The nanobody covers a mostly β-strand face of the target, with a few loop residues at its rim. The target is a bacterial dehydratase, or possibly one domain of it. Most of the covered side chains are small or polar, with a few hydrophobic, aromatic and charged ones among them, and several exposed backbone positions can take hydrogen bonds.

Target sequence: MTSDAMTVARLKSEAKLRARGHRFEDFEAGQSYTHHWGRTVTTADNTLFCVLTLHYNPQYTNAALATAQGHPDTPVNPLLVFNTVFGLSVEDLSEGGGPFLGVDELAYLKPVYPGDTLYASSVVVSARPATNRAGYGIVTWHTRGTNQHGEAVITFKRSNLVRTRNQ

Starting nanobody sequence: QVQLVESGGGLVQAGGSLRLSCAASGFTISIQYMRWYRQAPGKEREWVAAINSDSSRIYYADSVKGRFTISRDNAKNTVYLQMNSLKPEDTAVYYCNVDAWSADTPVKEYWGQGTQVTVSA

The predicted pose of the binder on its target:
Amino acid sequence: MTSDAMTVARLKSEAKLRARGHRFEDFEAGQSYTHHWGRTVTTADNTLFCVLTLHYNPQYTNAALATAQGHPDTPVNPLLVFNTVFGLSVEDLSEGGGPFLGVDELAYLKPVYPGDTLYASSVVVSARPATNRAGYGIVTWHTRGTNQHGEAVITFKRSNLVRTRNQ
Amino acid sequence: QVQLVESGGGLVQAGGSLRLSCAASGFTISIQYMRWYRQAPGKEREWVAAINSDSSRIYYADSVKGRFTISRDNAKNTVYLQMNSLKPEDTAVYYCNVDAWSADTPVKEYWGQGTQVTVSA
């Protein structure tokens, strides 16, 4: 039995408004974010990523080879893990715009396999005005990707130019 | 120096309850995923439960779901595992675990020394 008793009024009263498009002034060193999305990575995702990026290393697409190497399945391409965790952070950190500047201290801590669900959290490392780009600051975040058991699988620092409200 | 210290283990009859505590020192748990594992004699260590920094994500192994509750008190720097409806197969050493990190420090894994839980028939 599907309940159609939930009304528009009930849905509106239960909804939560979330901040979007953080600006430079919203970031302060030590501030943390639990990014609310999660993503289960599948074999199809892994194969498609490898084909699209010309990443022909068979350990990511040949299960017989991966098993012979001691894996329970084809491991997920580490670059797909990175891009997935990065993407999980975008809404909270860089959706407000501004160029991506780079990544430092990227480390893969634990293998990811198809069927694993990835989550992300971030902490602000620094936030400073950009002296050569009016209307922007530079924010650096330390981001950690975790699996469904809360185990860290990847960590990195990334920097963006982030638009200001007032300069 | 980082330490995790478990307490609250003991001997209990089947159907009983125990509450485990994990007190952290040398870091704050406020941004950390905290986890419980257990290891029965002669078996590999198995994951039991995990809780994220703000308790918005809580996960359990299928074998304990509905019977165990993980919680945290960031102000006391402590994580709890409430174990209800205990069964003899829950007998194990229970470990608290963290992949500790901060803005400026790399991720590093820490384990407690464990607390024994024994469930008699």

Residue numbers simply count along each chain as shown, so they won't match the usual antibody numbering schemes.

In the starting model, CDR3 reached deepest into the site. W101 packed across target residues S121, S122, V123, H142, T143 and R144, A103 sat on V123 and V125, and V107 rested against L109, R144 and T155. D99 held R144 through its backbone and A152 through its side chain. From CDR1, Y33 packed on T146 and G150, while R35 gripped G150 and E151. The framework helped too, with Y37 bonded to E151 and W47 to the backbone of H149. CDR2 covered the other edge: S53 bonded to T34, R57 to the backbone of H35, H36 and W37, and Y59 to Y119.

Structures and outcomes alike were computed, not measured: each effect comes from comparing how a structure prediction model rated the interface before and after. Each candidate was compared with the parent sequence, meaning the best design up to that point.

### Candidate 1: D54Y

The first substitution was D54Y, in CDR2, and with it the modelled interface deteriorated sharply. The parent sequence stayed as it was. D54 had only grazed T34 on the target, so little direct contact was at stake. The tyrosine, however, could not be placed with any confidence. A plausible reading is that a large aromatic ring was hard to fit where a small acidic residue had been.

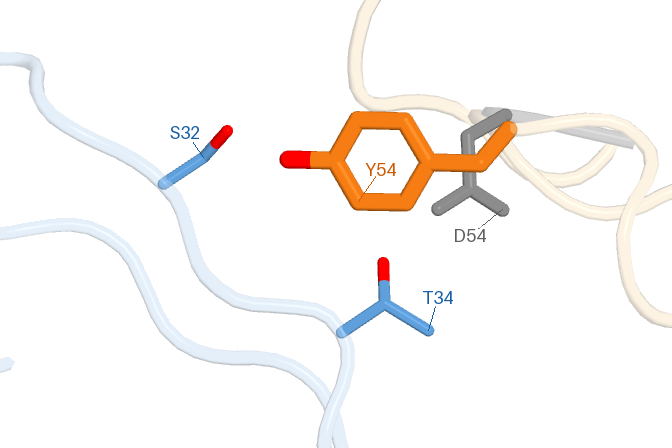
Close-up of D54Y near target residues S32 and T34, with the old side chain in gray, the new one in orange and the target's residues in blue. Only one of the repeated predictions is pictured each time, with dashes for its possible hydrogen bonds; the text follows the consensus of the predictions, so the two can differ.

### Candidate 2: S53N

S53N, one position earlier in CDR2, was computed to be neutral, and the parent sequence was kept. The serine side chain had been hydrogen-bonded to the target's T34, and the asparagine made the same bond. Elsewhere, the binder's Y33 picked up packing against R144. Serine and asparagine are both polar and fairly small, which probably explains why one could stand in for the other.

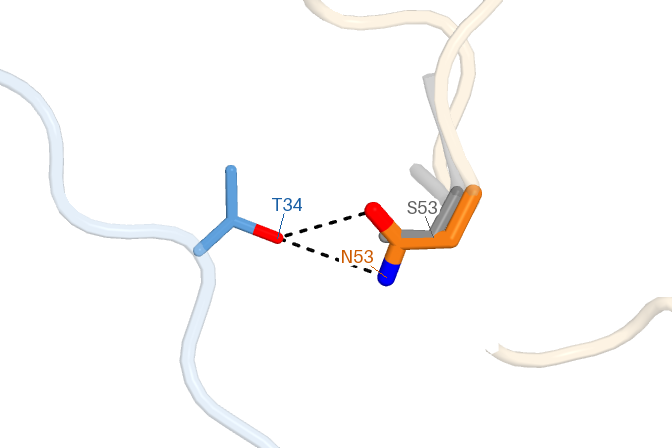
Close-up of S53N beside target residue T34.

### Candidate 3: S53R

At the same position, S53R was computed to be strongly unfavorable, so S53 remained. This time the hydrogen bond to T34 had no dependable replacement, because the model was unsure where the arginine belonged. Since asparagine had been tolerated here, the likely problem was arginine's length or charge rather than the loss of serine itself.

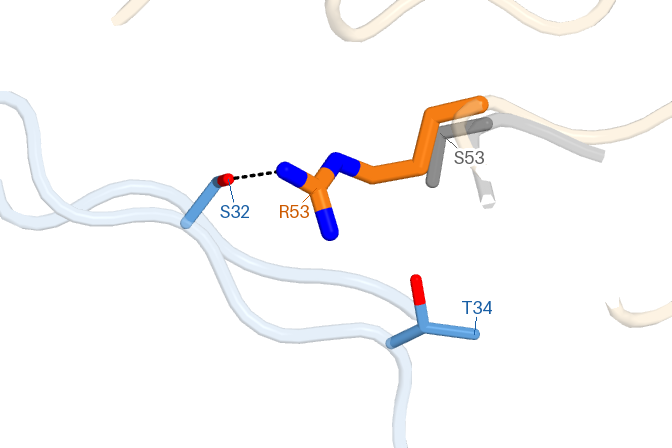
Close-up of S53R with target residues S32 and T34.

### Candidate 4: Y33L

Y33L, in CDR1, improved the modelled interface, and L33 was carried forward into the parent sequence. The tyrosine had packed on T146 and G150 of the target. The leucine kept the packing on G150 and gave up T146, so the gain came with fewer contacts, not more. Perhaps a compact nonpolar side chain simply suited the glycine surface better than a bulky phenol, though the contacts alone don't prove it.

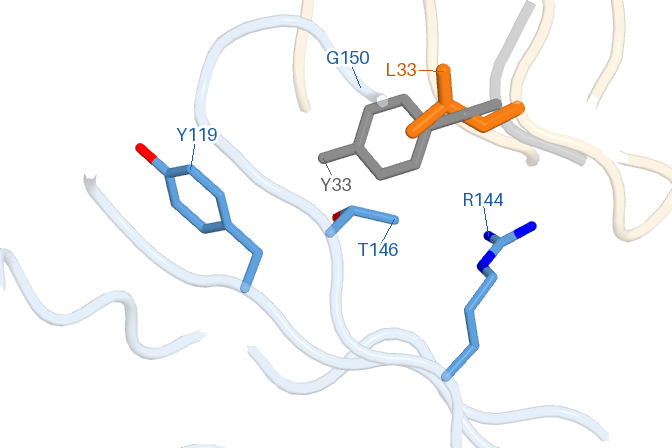
Close-up of Y33L with target residues Y119, R144, T146 and G150.

### Candidate 5: Y59D

Y59D, at the end of CDR2, was computed to be favorable, and D59 joined L33 in the parent sequence. On contacts alone, this is surprising. Y59 had packed on the target's Y119 and Q148, whereas D59 merely brushed Q148. The neighboring R57 also lost its side-chain hydrogen bonds to the backbone of H35 and H36, along with its packing on H36. What R57 kept was its interaction with Y119. The listed contacts don't explain the improvement, and it is safer to say so than to invent a reason.

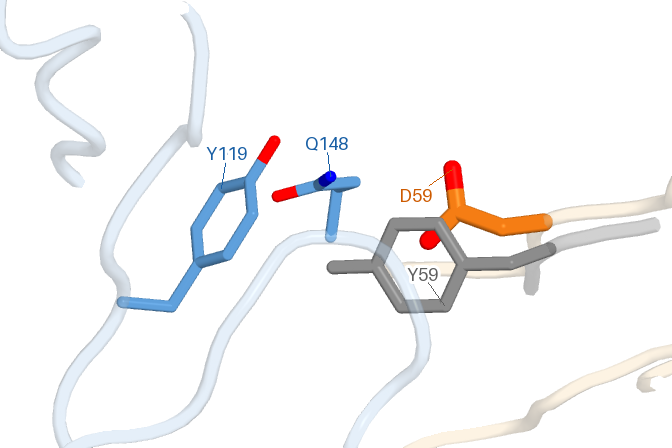
Close-up of Y59D with target residues Y119 and Q148.

### Candidate 6: R57V

R57V, also in CDR2, caused a severe deterioration in the modelled interface, and R57 was retained. In the parent sequence, this arginine both hydrogen-bonded to and packed against the target's Y119. Valine has no polar group in its side chain to make that bond, and the model could not settle on a position for it. Losing the polar, positively charged end of the arginine is the likeliest cause.

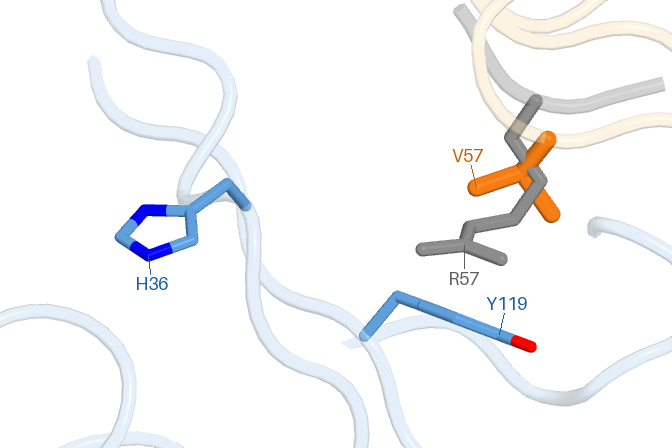
Close-up of R57V with target residues H36 and Y119.

### Candidate 7: I31T

I31T, in CDR1, left the modelled interface essentially unchanged, so the parent sequence kept I31 for the time being. The isoleucine had made only marginal contact with S32, V123 and R144 of the target, and the threonine made no lasting contact at all. The binder's S53 also lost its hydrogen bond to T34. That neither loss registered suggests that both contacts contributed little to the prediction.

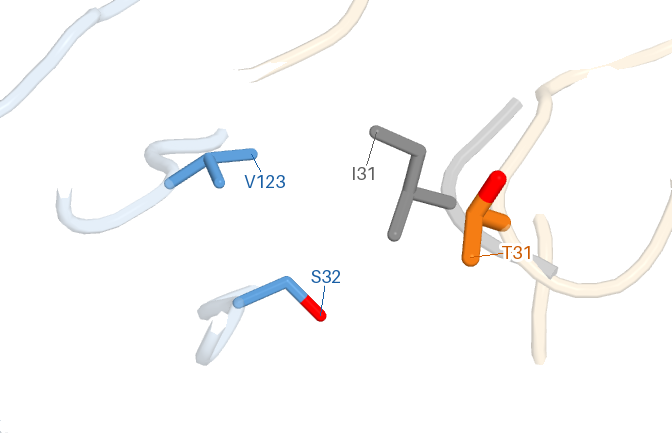
Close-up of I31T with target residues S32 and V123.

### Candidate 8: R57Y

R57Y was computed to be heavily unfavorable, and the arginine stayed in the parent sequence. Unlike valine, tyrosine was placed with clear contacts: it still packed on the target's Y119, and its side chain bonded to the backbone of Q148. What disappeared was the hydrogen bond to Y119, and the positive charge went with it. As both valine and tyrosine lack that charge, it is a reasonable suspect in both results.

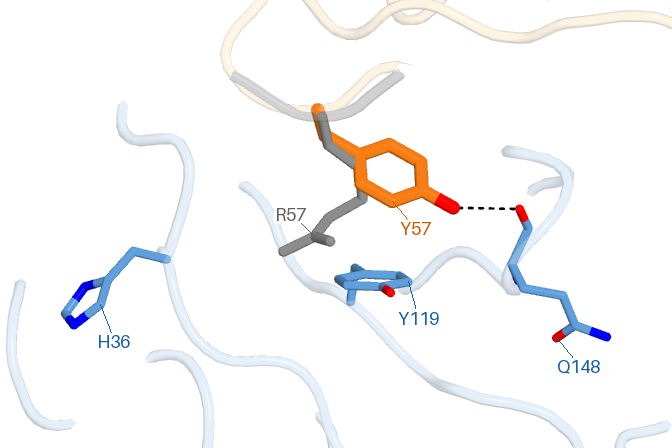
Close-up of R57Y with target residues H36, Y119 and Q148.

### Candidate 9: S102L

With S102L, in CDR3, the modelled interface became far worse, and S102 was kept. Residue 102 holds the target's H142 through its own backbone, and that hydrogen bond survived the substitution. The loss appeared further along the loop, where V107 no longer packed on R144. Leucine's extra bulk may have disturbed the loop, even though the direct bond looked intact.

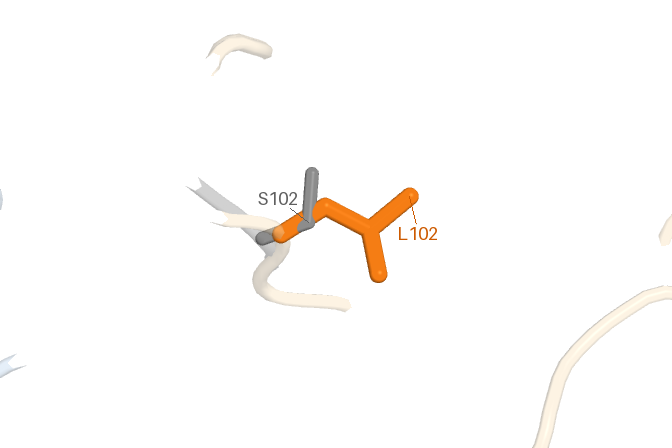
Close-up of S102L, where no target residue lies close enough to be drawn.

### Candidate 10: I31T + S102G

This candidate combined I31T with S102G, and together they were computed to be favorable. Both were carried forward, giving a parent sequence with T31, L33, D59 and G102. T31 again had no steady contact with the target, and S53 again lost its bond to T34. G102 kept the backbone hydrogen bond to H142, which needs no side chain. The new feature was a salt bridge between the binder's D104 and the target's K157, a natural pairing of opposite charges that may account for the gain. I31T alone had been neutral against the same parent, so S102G probably mattered more, but it was never tested by itself.

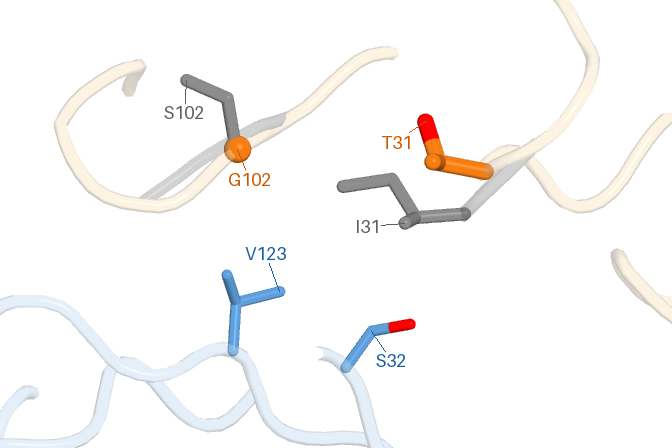
Close-up of I31T and S102G with target residues S32 and V123.

### Candidate 11: D99M

D99M, at the start of the CDR3 contacts, produced a large computed deterioration, so D99 remained. The aspartate had been doing three things: its backbone bonded to R144 of the target, its side chain bonded to the backbone of A152, and it packed on A152. None of these was confidently retained with methionine. The simplest inference is that an uncharged, largely nonpolar side chain could not replace aspartate's polar contact.

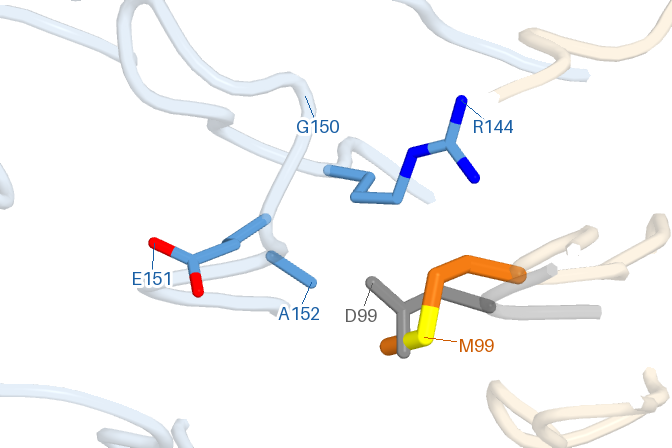
Close-up of D99M with target residues R144, G150, E151 and A152.

### Candidate 12: L33F + R35Y

L33F and R35Y were introduced together in CDR1, and the pair was computed to be strongly unfavorable. The parent sequence was not changed. Before, L33 packed on the target's G150, while R35 bonded to the backbone of G150 and packed on G150 and E151. Neither new aromatic residue was given a trustworthy position. Replacing the positively charged arginine beside the acidic E151 may have been costly, but this candidate cannot separate that effect from L33F.

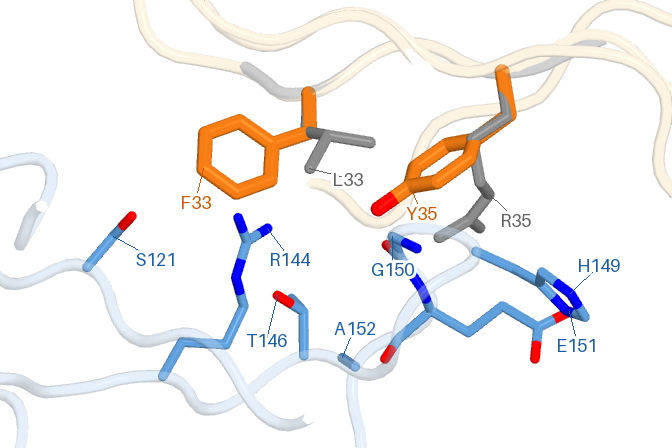
Close-up of L33F and R35Y, laid onto the earlier design's pose, around target residues S121, R144, T146, H149, G150, E151 and A152.

### Candidate 13: V107W

V107W, late in CDR3, was computed to be very unfavorable, and V107 stayed. The valine had packed on L109, R144 and T155 of the target. Tryptophan kept L109 and T155 but exchanged R144 for A152. Meanwhile D99 lost its backbone bond to R144 and all its contact with A152, gaining a salt bridge with R144 instead. Tryptophan was probably too large here, displacing D99 from an arrangement that the prediction preferred.

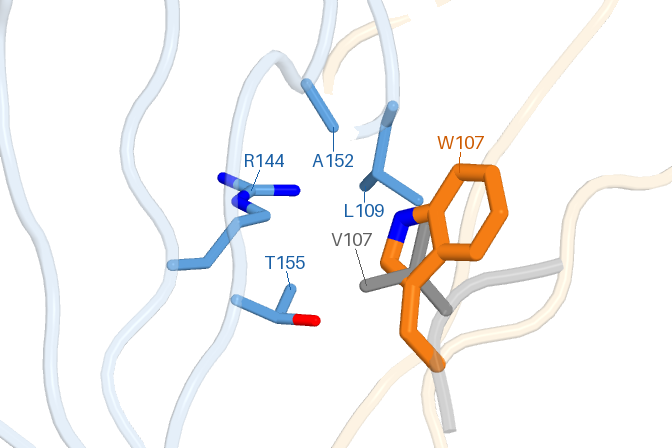
Close-up of V107W with target residues L109, R144, A152 and T155.

### Candidate 14: W101N

Replacing the CDR3 tryptophan through W101N severely weakened the modelled interface, and W101 was retained. This residue had the broadest packing in the binder, touching S121, S122, V123, H142, T143 and R144 of the target. The model could not position the asparagine reliably. A small polar side chain cannot offer the same broad aromatic surface, which fits the size of the loss.

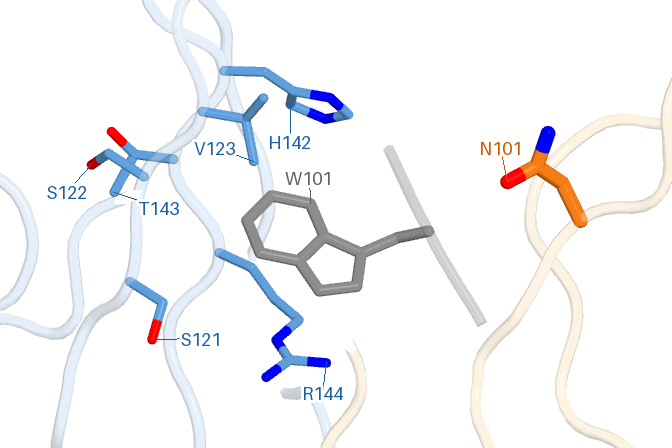
Close-up of W101N, laid onto the earlier design's pose, with target residues S121, S122, V123, H142, T143 and R144.

### Candidate 15: L33K + D59G

L33K in CDR1 was paired with D59G in CDR2, and the modelled interface deteriorated greatly. L33 and D59 both stayed in the parent sequence. K33 formed a hydrogen bond to the target's T146 but no longer packed on G150 as leucine had. G59 lost even the light touch that D59 had made on Q148. Trading a nonpolar side chain for a charged one at position 33 may have hurt, but the share due to each substitution is unknown.

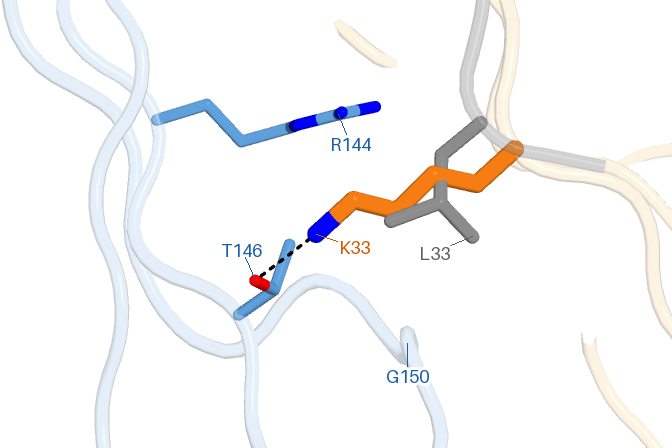
Close-up of L33K with target residues R144, T146 and G150.

### Candidate 16: V107F

V107F was computed to be markedly unfavorable, leaving V107 in place. Valine's packing on the target's L109, R144 and T155 was not replaced by any contact the model trusted. Phenylalanine is smaller than tryptophan but still much larger than valine, so the two results together hint at limited room for an aromatic side chain here.

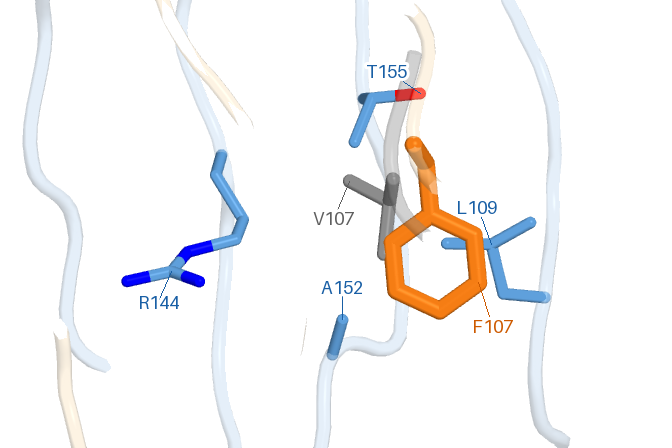
Close-up of V107F with target residues L109, R144, A152 and T155.

### Candidate 17: D59Y + G102S

D59Y and G102S restored the starting residues at two positions at once, and the modelled interface became far worse. The parent sequence kept D59 and G102. Y59 regained its packing on Y119 and Q148 of the target, and R57 recovered its bonds to the backbone of H35 and H36 and its packing on H36. S102 kept the backbone bond to H142, but the salt bridge between D104 and K157 vanished. Losing that charge pair may have contributed, though the two reversals cannot be told apart. More contacts in CDR2 clearly did not rescue the prediction.

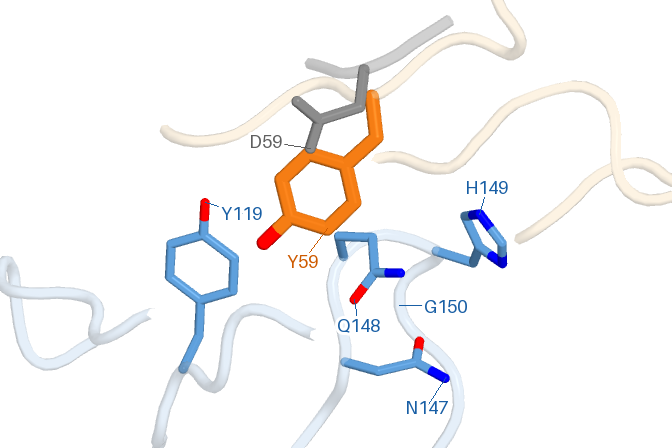
Close-up of D59Y with target residues Y119, N147, Q148, H149 and G150.

### Candidate 18: R35G

R35G, in CDR1, was computed to be severely unfavorable, and R35 was kept. The arginine had bonded through its side chain to the backbone of G150 and packed on G150 and E151 of the target. Glycine has no side chain with which to do either, so the loss most likely reflects those missing contacts.

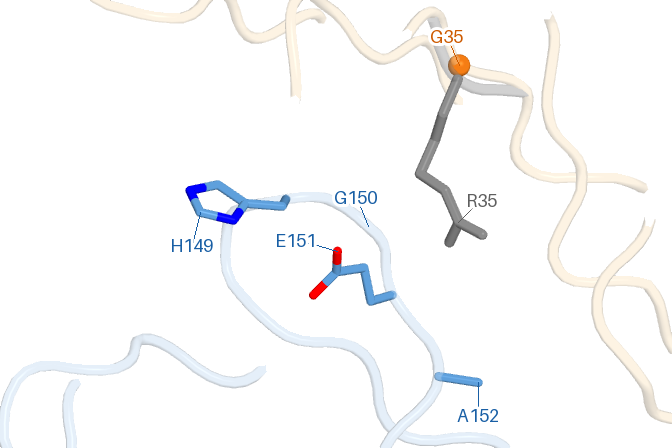
Close-up of R35G, laid onto the earlier design's pose, with target residues H149, G150, E151 and A152.

### The resulting sequence

The best design carried I31T, Y33L, Y59D and S102G, and its interface was predicted with confidence to be far better than that of the starting nanobody.

Final nanobody sequence: QVQLVESGGGLVQAGGSLRLSCAASGFTISTQLMRWYRQAPGKEREWVAAINSDSSRIDYADSVKGRFTISRDNAKNTVYLQMNSLKPEDTAVYYCNVDAWGADTPVKEYWGQGTQVTVSA

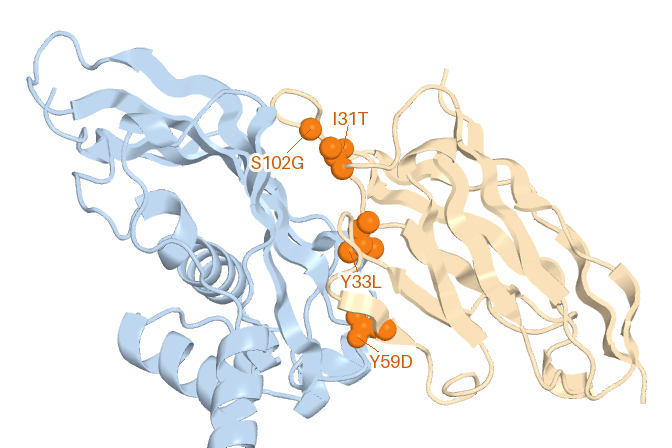
The whole final complex, with the target in pale blue, the binder in pale orange and the side chains that differ from the start as orange spheres.

### What this target wants from a binder

The predictions favor a CDR3 that fills the strand face without crowding it. W101 supplies broad aromatic packing, and the small polar asparagine was a poor substitute. V107 suits a compact nonpolar residue, as both larger aromatics were computed to be much worse. At 99, the aspartate's hydrogen bonding looks important, and methionine did not replace it. Position 102 seems to need little more than its backbone: leucine was unfavorable, while glycine appeared in a favorable pair alongside the D104 to K157 salt bridge. Glycine's own share remains unproven.

In CDR1, the predictions favor arginine at 35, facing G150 and E151, and glycine was clearly worse there. Leucine at 33 was preferred over tyrosine. Phenylalanine and lysine appeared only in unfavorable pairs, so their individual effects are uncertain. Position 31 tolerated either isoleucine or threonine.

In CDR2, arginine at 57 should stay against Y119, since neither valine nor tyrosine replaced it. Aspartate at 59 was favored over tyrosine for reasons the contacts don't reveal, and glycine was tried there only alongside L33K. Position 53 accepted small polar residues but not arginine, and tyrosine at 54 is best avoided. Y37, W47, A103 and D104 also touch the target in the final model, but none was varied, so their importance is still open.

The broader lesson is that counting contacts was a poor guide here. Two of the favorable steps gave up packing, and several unfavorable candidates gained new bonds. For this surface, the predictions favor keeping the well-placed charged and aromatic anchors and avoiding added bulk around them.